The antibody Fv described here covers a surface of the bacterial iron donor protein CyaY made up of a loop bearing glycines and basic residues, the helix that follows it, and neighboring strands. All structures and outcomes come from computational prediction and assessment of the interface, not from measurement.

Target sequence: MMDEARYNQLVAAVFKRMLAAADAIDPDVLEAESTGDMLTLTARSREKCIVNTQRAVKQIWVAGQGQGIHFGYDEATGTWLDDKGRGLELFRFVAEVVHHISDVDFVYPS

Starting Fv: VH: QVQLVQSGAEVKKPGASVKVSCKAFGYTFTGYYIHWVRQAPGQGLEWVGWIFPASGITNYAQKFQGRVTMTRDTSISTAYMELSRLRSDDTAVYYCARINFLFPYFGIWGQGTMVTVSS VL: DIQMTQSPSSVSASVGDRVTIACRASESIDNYLNWYQQRPGKAPQLLIYAASSLHSGVPSRFSGSGSGTDFTLTINSLQPEDFATYYCQQLDRAPFTFGGGTKLEIK

Modelled complex:
Amino acid sequence: MMDEARYNQLVAAVFKRMLAAADAIDPDVLEAESTGDMLTLTARSREKCIVNTQRAVKQIWVAGQGQGIHFGYDEATGTWLDDKGRGLELFRFVAEVVHHISDVDFVYPS
Amino acid sequence: QVQLVQSGAEVKKPGASVKVSCKAFGYTFTGYYIHWVRQAPGQGLEWVGWIFPASGITNYAQKFQGRVTMTRDTSISTAYMELSRLRSDDTAVYYCARINFLFPYFGIWGQGTMVTVSS
Amino acid sequence: DIQMTQSPSSVSASVGDRVTIACRASESIDNYLNWYQQRPGKAPQLLIYAASSLHSGVPSRFSGSGSGTDFTLTINSLQPEDFATYYCQQLDRAPFTFGGGTKLEIK
């Protein structure tokens, strides 16, 4: 199991990258609120995408579009994949949810 | 038009290998997982595994672990499934399918590739 | 592995009839249940996702219901093009398993 320090490092990188993507969007279209453990993206319609830490299991949980998906980090590839073998990837999933609820592209800075 | 186009039918002897291709059109190939599903004649559907084209990461059903290899060539937007040590009960139509990201379902299917294993 | 039990295995019906097909999962799959239609010699086509959501372009005579372990596909007022094989599929967790199929035949 991944240690807490490694997990904290990875989660911080995720939130930083998602917040940077949100900063490029008019807050009247998509509002971002963050704590150390939760990022909430809120569309004009009040629909939400919530990204939350699951520290006990070293995962990230995303709620959106009537779904709750747990993502685990794969060290070999440096990607966050859903924990049920569906082949869902964290950053792509969040971008698709944001596009669905707000009709804007959620573009991650390089 | 979004579509998946597969290679043609194959006839193989037991013990041989087969490699089926699945070429993507009309969307960003690297952005979507490709799943493989097979169907023996007159039988139901059976999931084989998936590949993520951007990274090449795979996940195989335990039944096929050790006999199946899924690969891709991103320069030609093509996924591959290779099945080795073929047996007569591997005779099936093999489909590729693209998964949807908003809710997991297979919305786009290849036309299927018949693989016949006979002695 | 989650077993998907589909019933009946076949049904004979007439144009205009109402047909109900059942699908049971061996463990809860919440609403991660999809329905596909397959015509002979063709790839499956999505009808219903998330147990009850109609896929784009699918006629409203198709409907789905259920959650957890027990699910139903209903076809109201059968049309000639509806005579095909129907599969349920769970996509909650790998390996992604399908029901055994229900062949809908013209009476």

Numbering is sequential along each chain. Initially, the light chain meets target Lys84 to Arg86 in the loop, while the heavy chain spans that loop and the helix from Arg92 to His100.

## Mutant 1

Heavy-chain Y33M and W50I together reduce predicted binding. In the parent, these CDR-H1 and CDR-H2 aromatics lie against the target loop and hydrogen-bond to the backbones of Gly87 and Gly85, respectively. Neither new side chain can donate such a bond, but the mutant cannot be placed reliably, so the cause is uncertain.

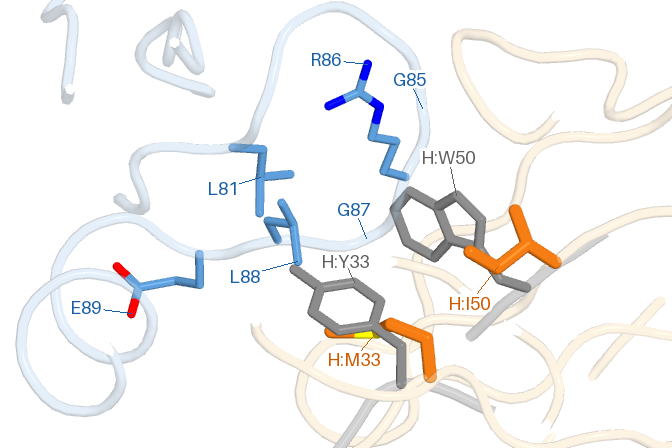
Heavy-chain Y33M and W50I, with old side chains gray, new ones orange, and target residues including Gly85 and Gly87 blue. Each close-up shows one of several predicted models, with close polar atoms joined by dashes; the text follows the consensus of the predictions, so the two can differ.

## Mutant 2

Heavy-chain F52D with light-chain L91V improves predicted binding. Neither residue at heavy-chain position 52, in CDR-H2, contacts the target steadily. In CDR-L3, valine only grazes target Arg86, where leucine offers packing and a backbone hydrogen bond. These contacts do not explain the gain. Both substitutions are carried forward.

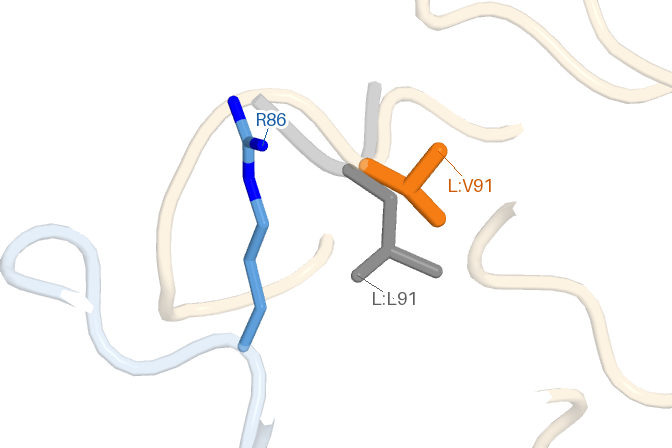
Light-chain L91V beside target Arg86.

## Mutant 3

With heavy-chain L102I and light-chain Y32T, computed binding goes down. In CDR-H3, isoleucine still meets target Glu96 and His100 but exchanges Val97 for Gln65. In CDR-L1, the short threonine loses tyrosine's hydrogen bond to target Gln67 and its packing against Arg86. Either change could be responsible.

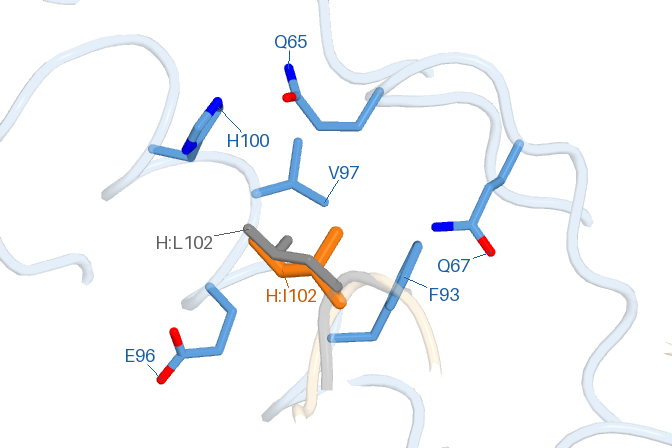
Heavy-chain L102I with target Gln65, Glu96, Val97 and His100.

## Mutant 4

The modelled interaction gets much weaker with heavy-chain L102R and light-chain A94Q. Arginine keeps leucine's contacts but brings a charge near the nonpolar target Val97. Glutamine shifts a CDR-L3 backbone hydrogen bond from target Lys84 to Gly85, and heavy-chain Trp50 and Asn59 lose their bonds to Gly85. A disturbed fit on the loop may outweigh new polar contacts with target Arg92 and Glu96.

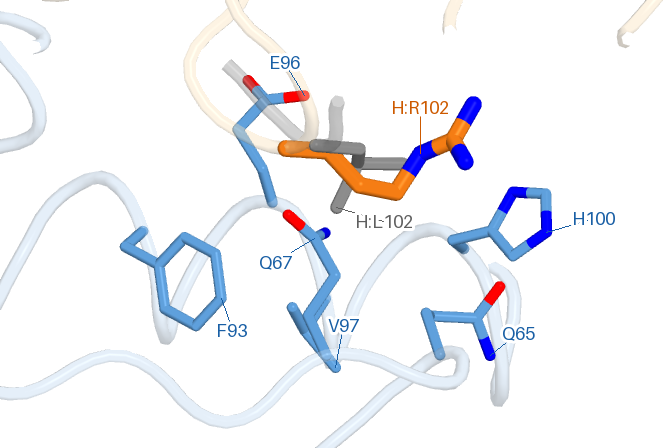
Heavy-chain L102R with target Glu96, Val97 and His100.

## Mutant 5

Combining heavy-chain W50N and L102H is computed to be strongly unfavorable. Polar side chains replace both the tryptophan on target Gly87 and the leucine on the target helix. Two packing sites may suffer at once, although no dependable model of the complex emerges.

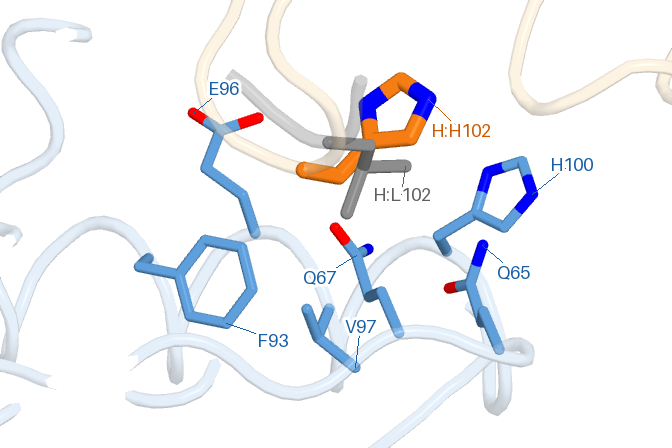
Heavy-chain L102H with target Gln67, Val97 and His100.

## Mutant 6

Heavy-chain W50L leaves predicted binding essentially unchanged. Leucine rests against target Arg86, giving up tryptophan's hydrogen bond to Gly85 and contact with Gly87. Elsewhere, gains include a salt bridge from heavy-chain Asp52 to target Arg92. The indole hydrogen bond thus appears dispensable, at least when a hydrophobic side chain remains. The parent is retained.

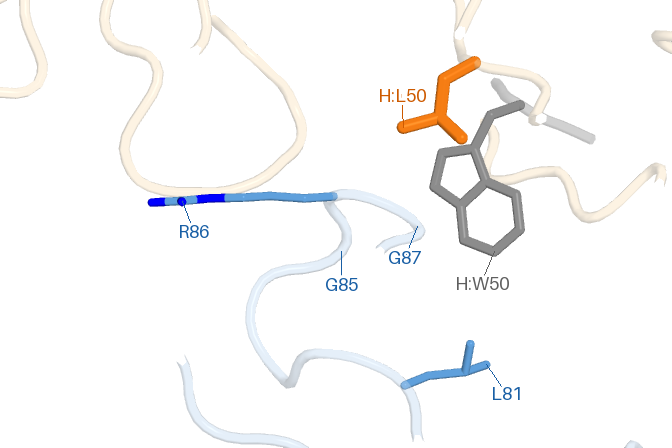
Heavy-chain W50L with target Gly85, Arg86 and Gly87.

## Mutant 7

Computed binding falls sharply with heavy-chain W50N and light-chain Y32Q. Two aromatic rings that cover target Gly87 and Arg86 are removed, and the binding geometry becomes uncertain. Both mutants containing W50N fare far worse than W50L, suggesting a need for nonpolar bulk, though asparagine is not tested alone.

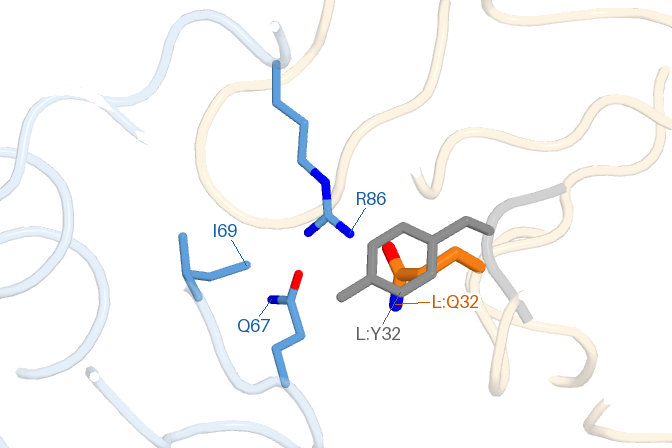
Light-chain Y32Q with target Gln67, Ile69 and Arg86.

## Mutant 8

Light-chain F96A weakens the modelled interaction. The parent's CDR-L3 phenylalanine lies against target Arg86, whereas alanine makes no lasting contact. Heavy-chain Asn59 also loses its hydrogen bond to target Gly85. The ring probably fills space that helps seat the loop between the two chains.

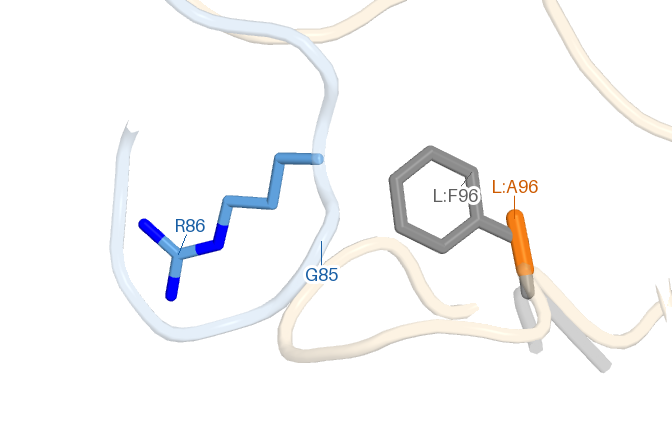
Light-chain F96A beside target Gly85 and Arg86.

## Mutant 9

Predicted binding is reduced by heavy-chain Y32F with light-chain D92T. Either CDR-H1 ring only brushes target Arg92. In CDR-L3, threonine hydrogen-bonds to target Arg86 but cannot reproduce aspartate's salt bridges to Lys84 and Arg86. The missing charge is the likelier cause, although the substitutions are not separated.

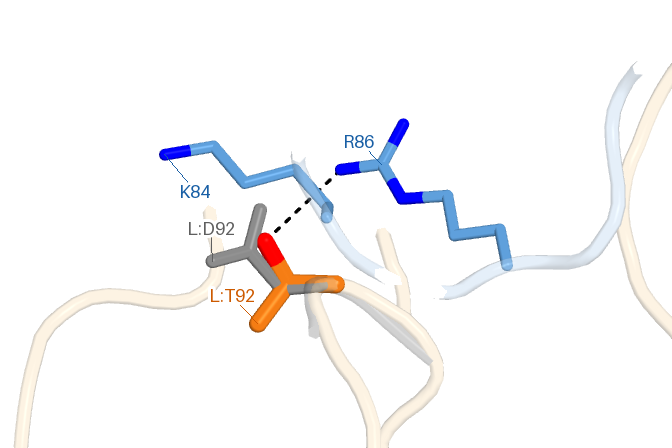
Light-chain D92T with target Lys84 and Arg86.

## Mutant 10

Heavy-chain L102S alone greatly reduces predicted binding. Serine preserves the backbone hydrogen bond to target Gln67 and contact with Glu96, but no longer reaches Val97 or His100. The bond from heavy-chain Asn59 to target Gly85 also disappears. Leucine's nonpolar fit against the helix appears to be a major contribution.

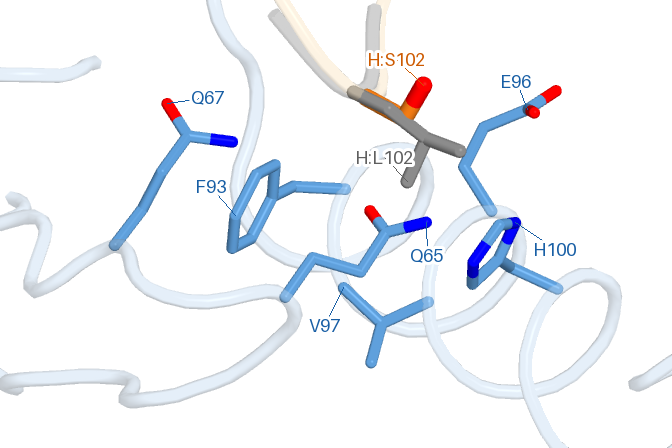
Heavy-chain L102S with target Gln67, Glu96, Val97 and His100.

## Mutant 11

The pair of heavy-chain I57F and L102Y is computed to be unfavorable. In CDR-H2, phenylalanine meets target Thr77 just as isoleucine does. Tyrosine keeps leucine's helix contacts and adds a hydrogen bond to target Gln65, while heavy-chain Gly31 loses its backbone bond to target Arg92. The larger rings may shift the fit, but the contacts give no clear explanation.

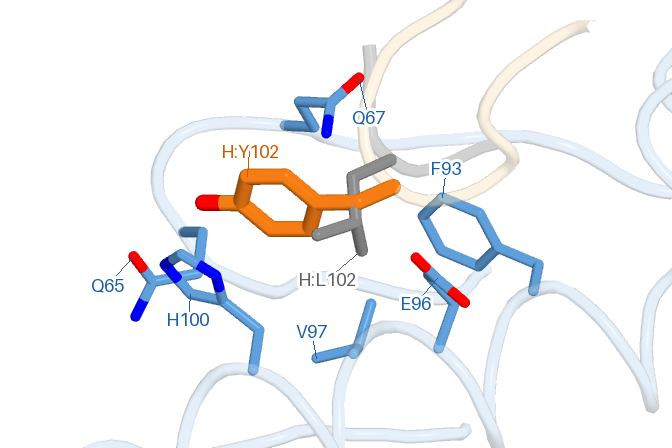
Heavy-chain L102Y with target Gln65, Val97 and His100.

## Mutant 12

Heavy-chain F101E and light-chain Y32E lower computed binding. The CDR-H3 glutamate stays against target Arg92 but loses contact with Glu96, possibly through charge repulsion. The light-chain glutamate forms a salt bridge with target Arg86 but lacks tyrosine's hydrogen bond to Gln67. The new ion pair seems insufficient to offset these losses.

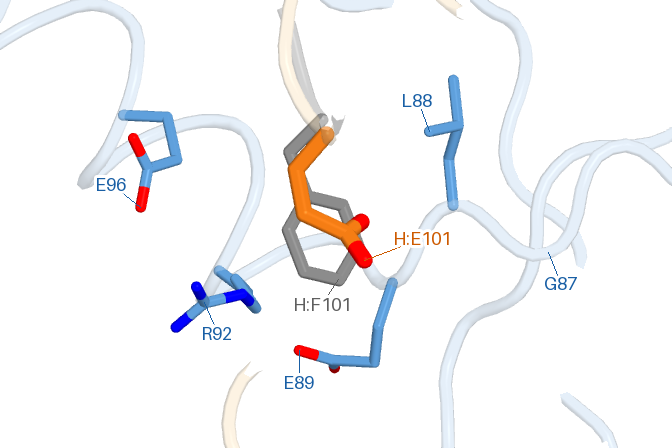
Heavy-chain F101E with target Leu88, Arg92 and Glu96.

## Mutant 13

With heavy-chain L102N and light-chain D92Y, the modelled interaction gets weaker. Asparagine retains the backbone bond to target Gln67 but none of the helix packing. Tyrosine lies against target Lys84, without the salt bridges to Lys84 and Arg86. Both losses plausibly contribute, though they do not explain why the penalty is smaller than for heavy-chain L102S.

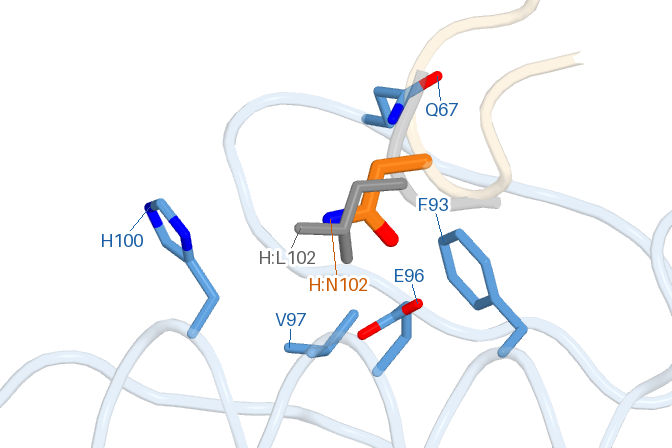
Heavy-chain L102N with target Gln67, Glu96, Val97 and His100.

## Mutant 14

Heavy-chain Y33F and I57K greatly improve predicted binding. Where the parent's tyrosine meets only target Gly87, phenylalanine also reaches Leu81 and Glu89. Lysine keeps isoleucine's contact with target Thr77, lies along Leu81 and forms a salt bridge with Asp74, an arrangement suited to its long hydrocarbon stem and charged tip. Heavy-chain Asp52 also pairs with target Arg92. Neither substitution can be credited alone, and both enter the new parent.

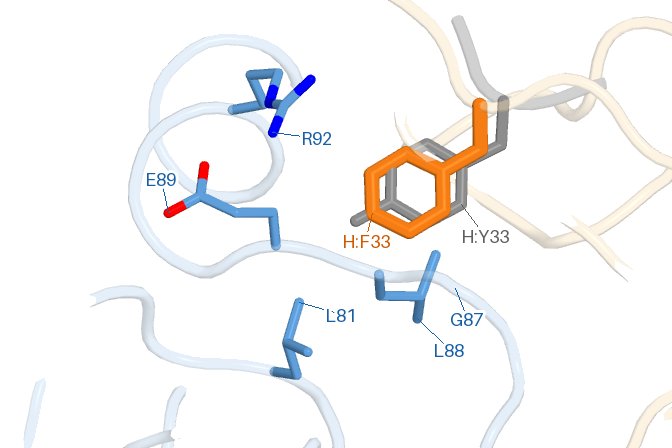
Heavy-chain Y33F with target Leu81, Gly87 and Glu89.

## Mutant 15

Computed binding stays about level with heavy-chain I34M and F101Y. The CDR-H1 position has no persistent target contact before or after. Tyrosine keeps phenylalanine's contacts with target Leu88 and Arg92 and adds Glu96, without evident benefit. Neither substitution is kept.

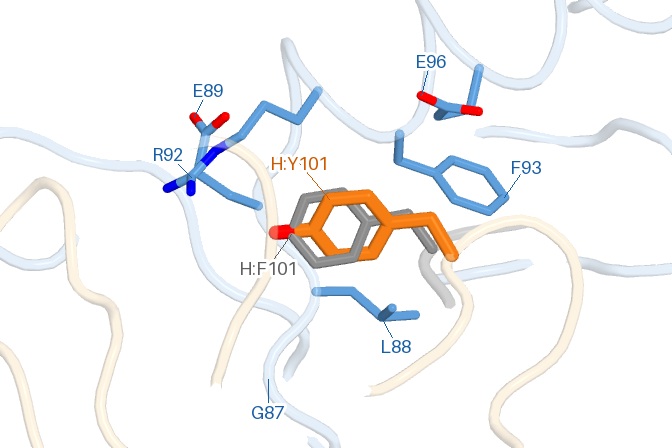
Heavy-chain F101Y with target Leu88, Arg92 and Glu96.

## Mutant 16

Heavy-chain F101I strengthens the modelled interaction. Packing moves from target Leu88 and Arg92 to Phe93 and Glu96, suggesting that a compact aliphatic side chain settles against the helix better than a ring. This mutant becomes the parent.

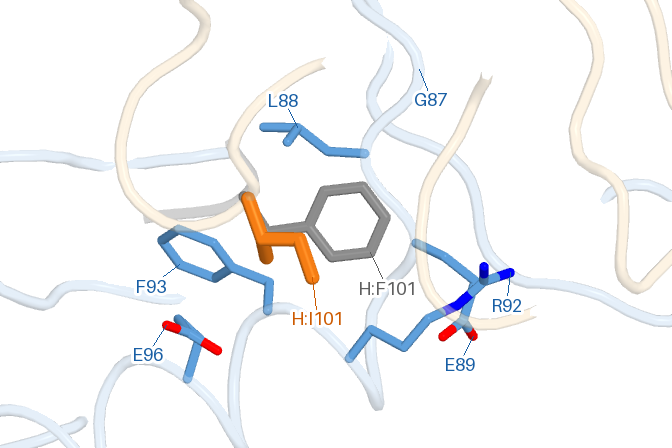
Heavy-chain F101I with target Leu88, Arg92, Phe93 and Glu96.

## Mutant 17

Predicted binding is about the same after heavy-chain I101L and light-chain A94S. Leucine keeps contact with target Glu96, while target Phe93 is taken up by heavy-chain Leu102, perhaps in compensation. Serine preserves alanine's backbone hydrogen bond to target Lys84 and its packing against Gly85. The parent is retained.

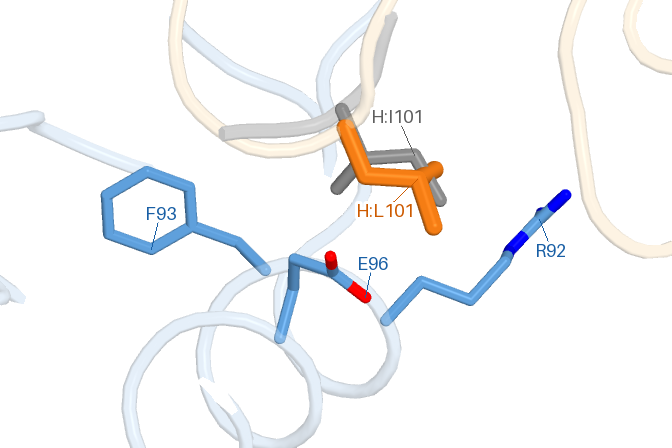
Heavy-chain I101L with target Arg92, Phe93 and Glu96.

## Final design and target preferences

Mutant 16 ranks best, with predicted binding far stronger than that of the starting Fv. It carries heavy-chain Y33F, F52D, I57K and F101I and light-chain L91V, and its interface is modelled with confidence.

Final Fv: VH: QVQLVQSGAEVKKPGASVKVSCKAFGYTFTGYFIHWVRQAPGQGLEWVGWIDPASGKTNYAQKFQGRVTMTRDTSISTAYMELSRLRSDDTAVYYCARINILFPYFGIWGQGTMVTVSS VL: DIQMTQSPSSVSASVGDRVTIACRASESIDNYLNWYQQRPGKAPQLLIYAASSLHSGVPSRFSGSGSGTDFTLTINSLQPEDFATYYCQQVDRAPFTFGGGTKLEIK

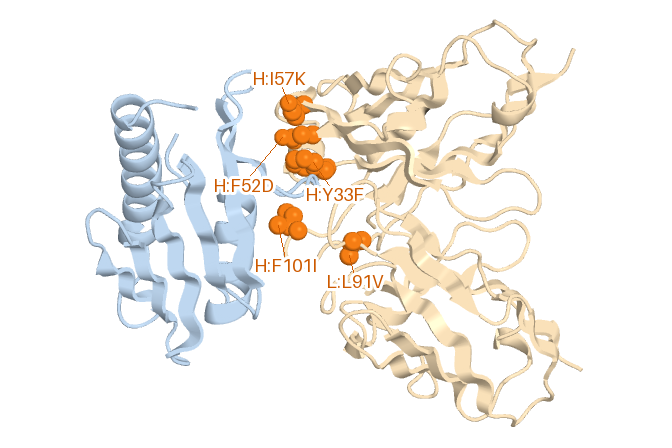
The final complex, with the target pale blue, the binder pale orange, and side chains that differ from the start as orange spheres.

Against the target helix, the predictions favor aliphatic side chains in CDR-H3. Heavy-chain position 101 does better with isoleucine than phenylalanine, and leucine appears comparable to isoleucine. Heavy-chain Leu102 covers target Glu96, Val97 and His100. Every mutant replacing it ranks lower, although only serine is tested alone.

Around the target loop, they favor light-chain Asp92 opposite target Lys84 and Arg86, the rings of light-chain Tyr32 and Phe96 against that arginine, and a small residue at light-chain position 94. Heavy-chain position 50 accepts tryptophan or leucine. The largest predicted gain pairs heavy-chain Phe33 on the loop with heavy-chain Lys57 reaching target Asp74, and in that setting heavy-chain Asp52 complements target Arg92.

The predictions argue against shrinking heavy-chain Leu102 or light-chain Phe96. Less directly, from paired substitutions, they disfavor neutralizing light-chain Asp92, removing the ring of light-chain Tyr32, and placing asparagine at heavy-chain position 50 or glutamate at heavy-chain position 101.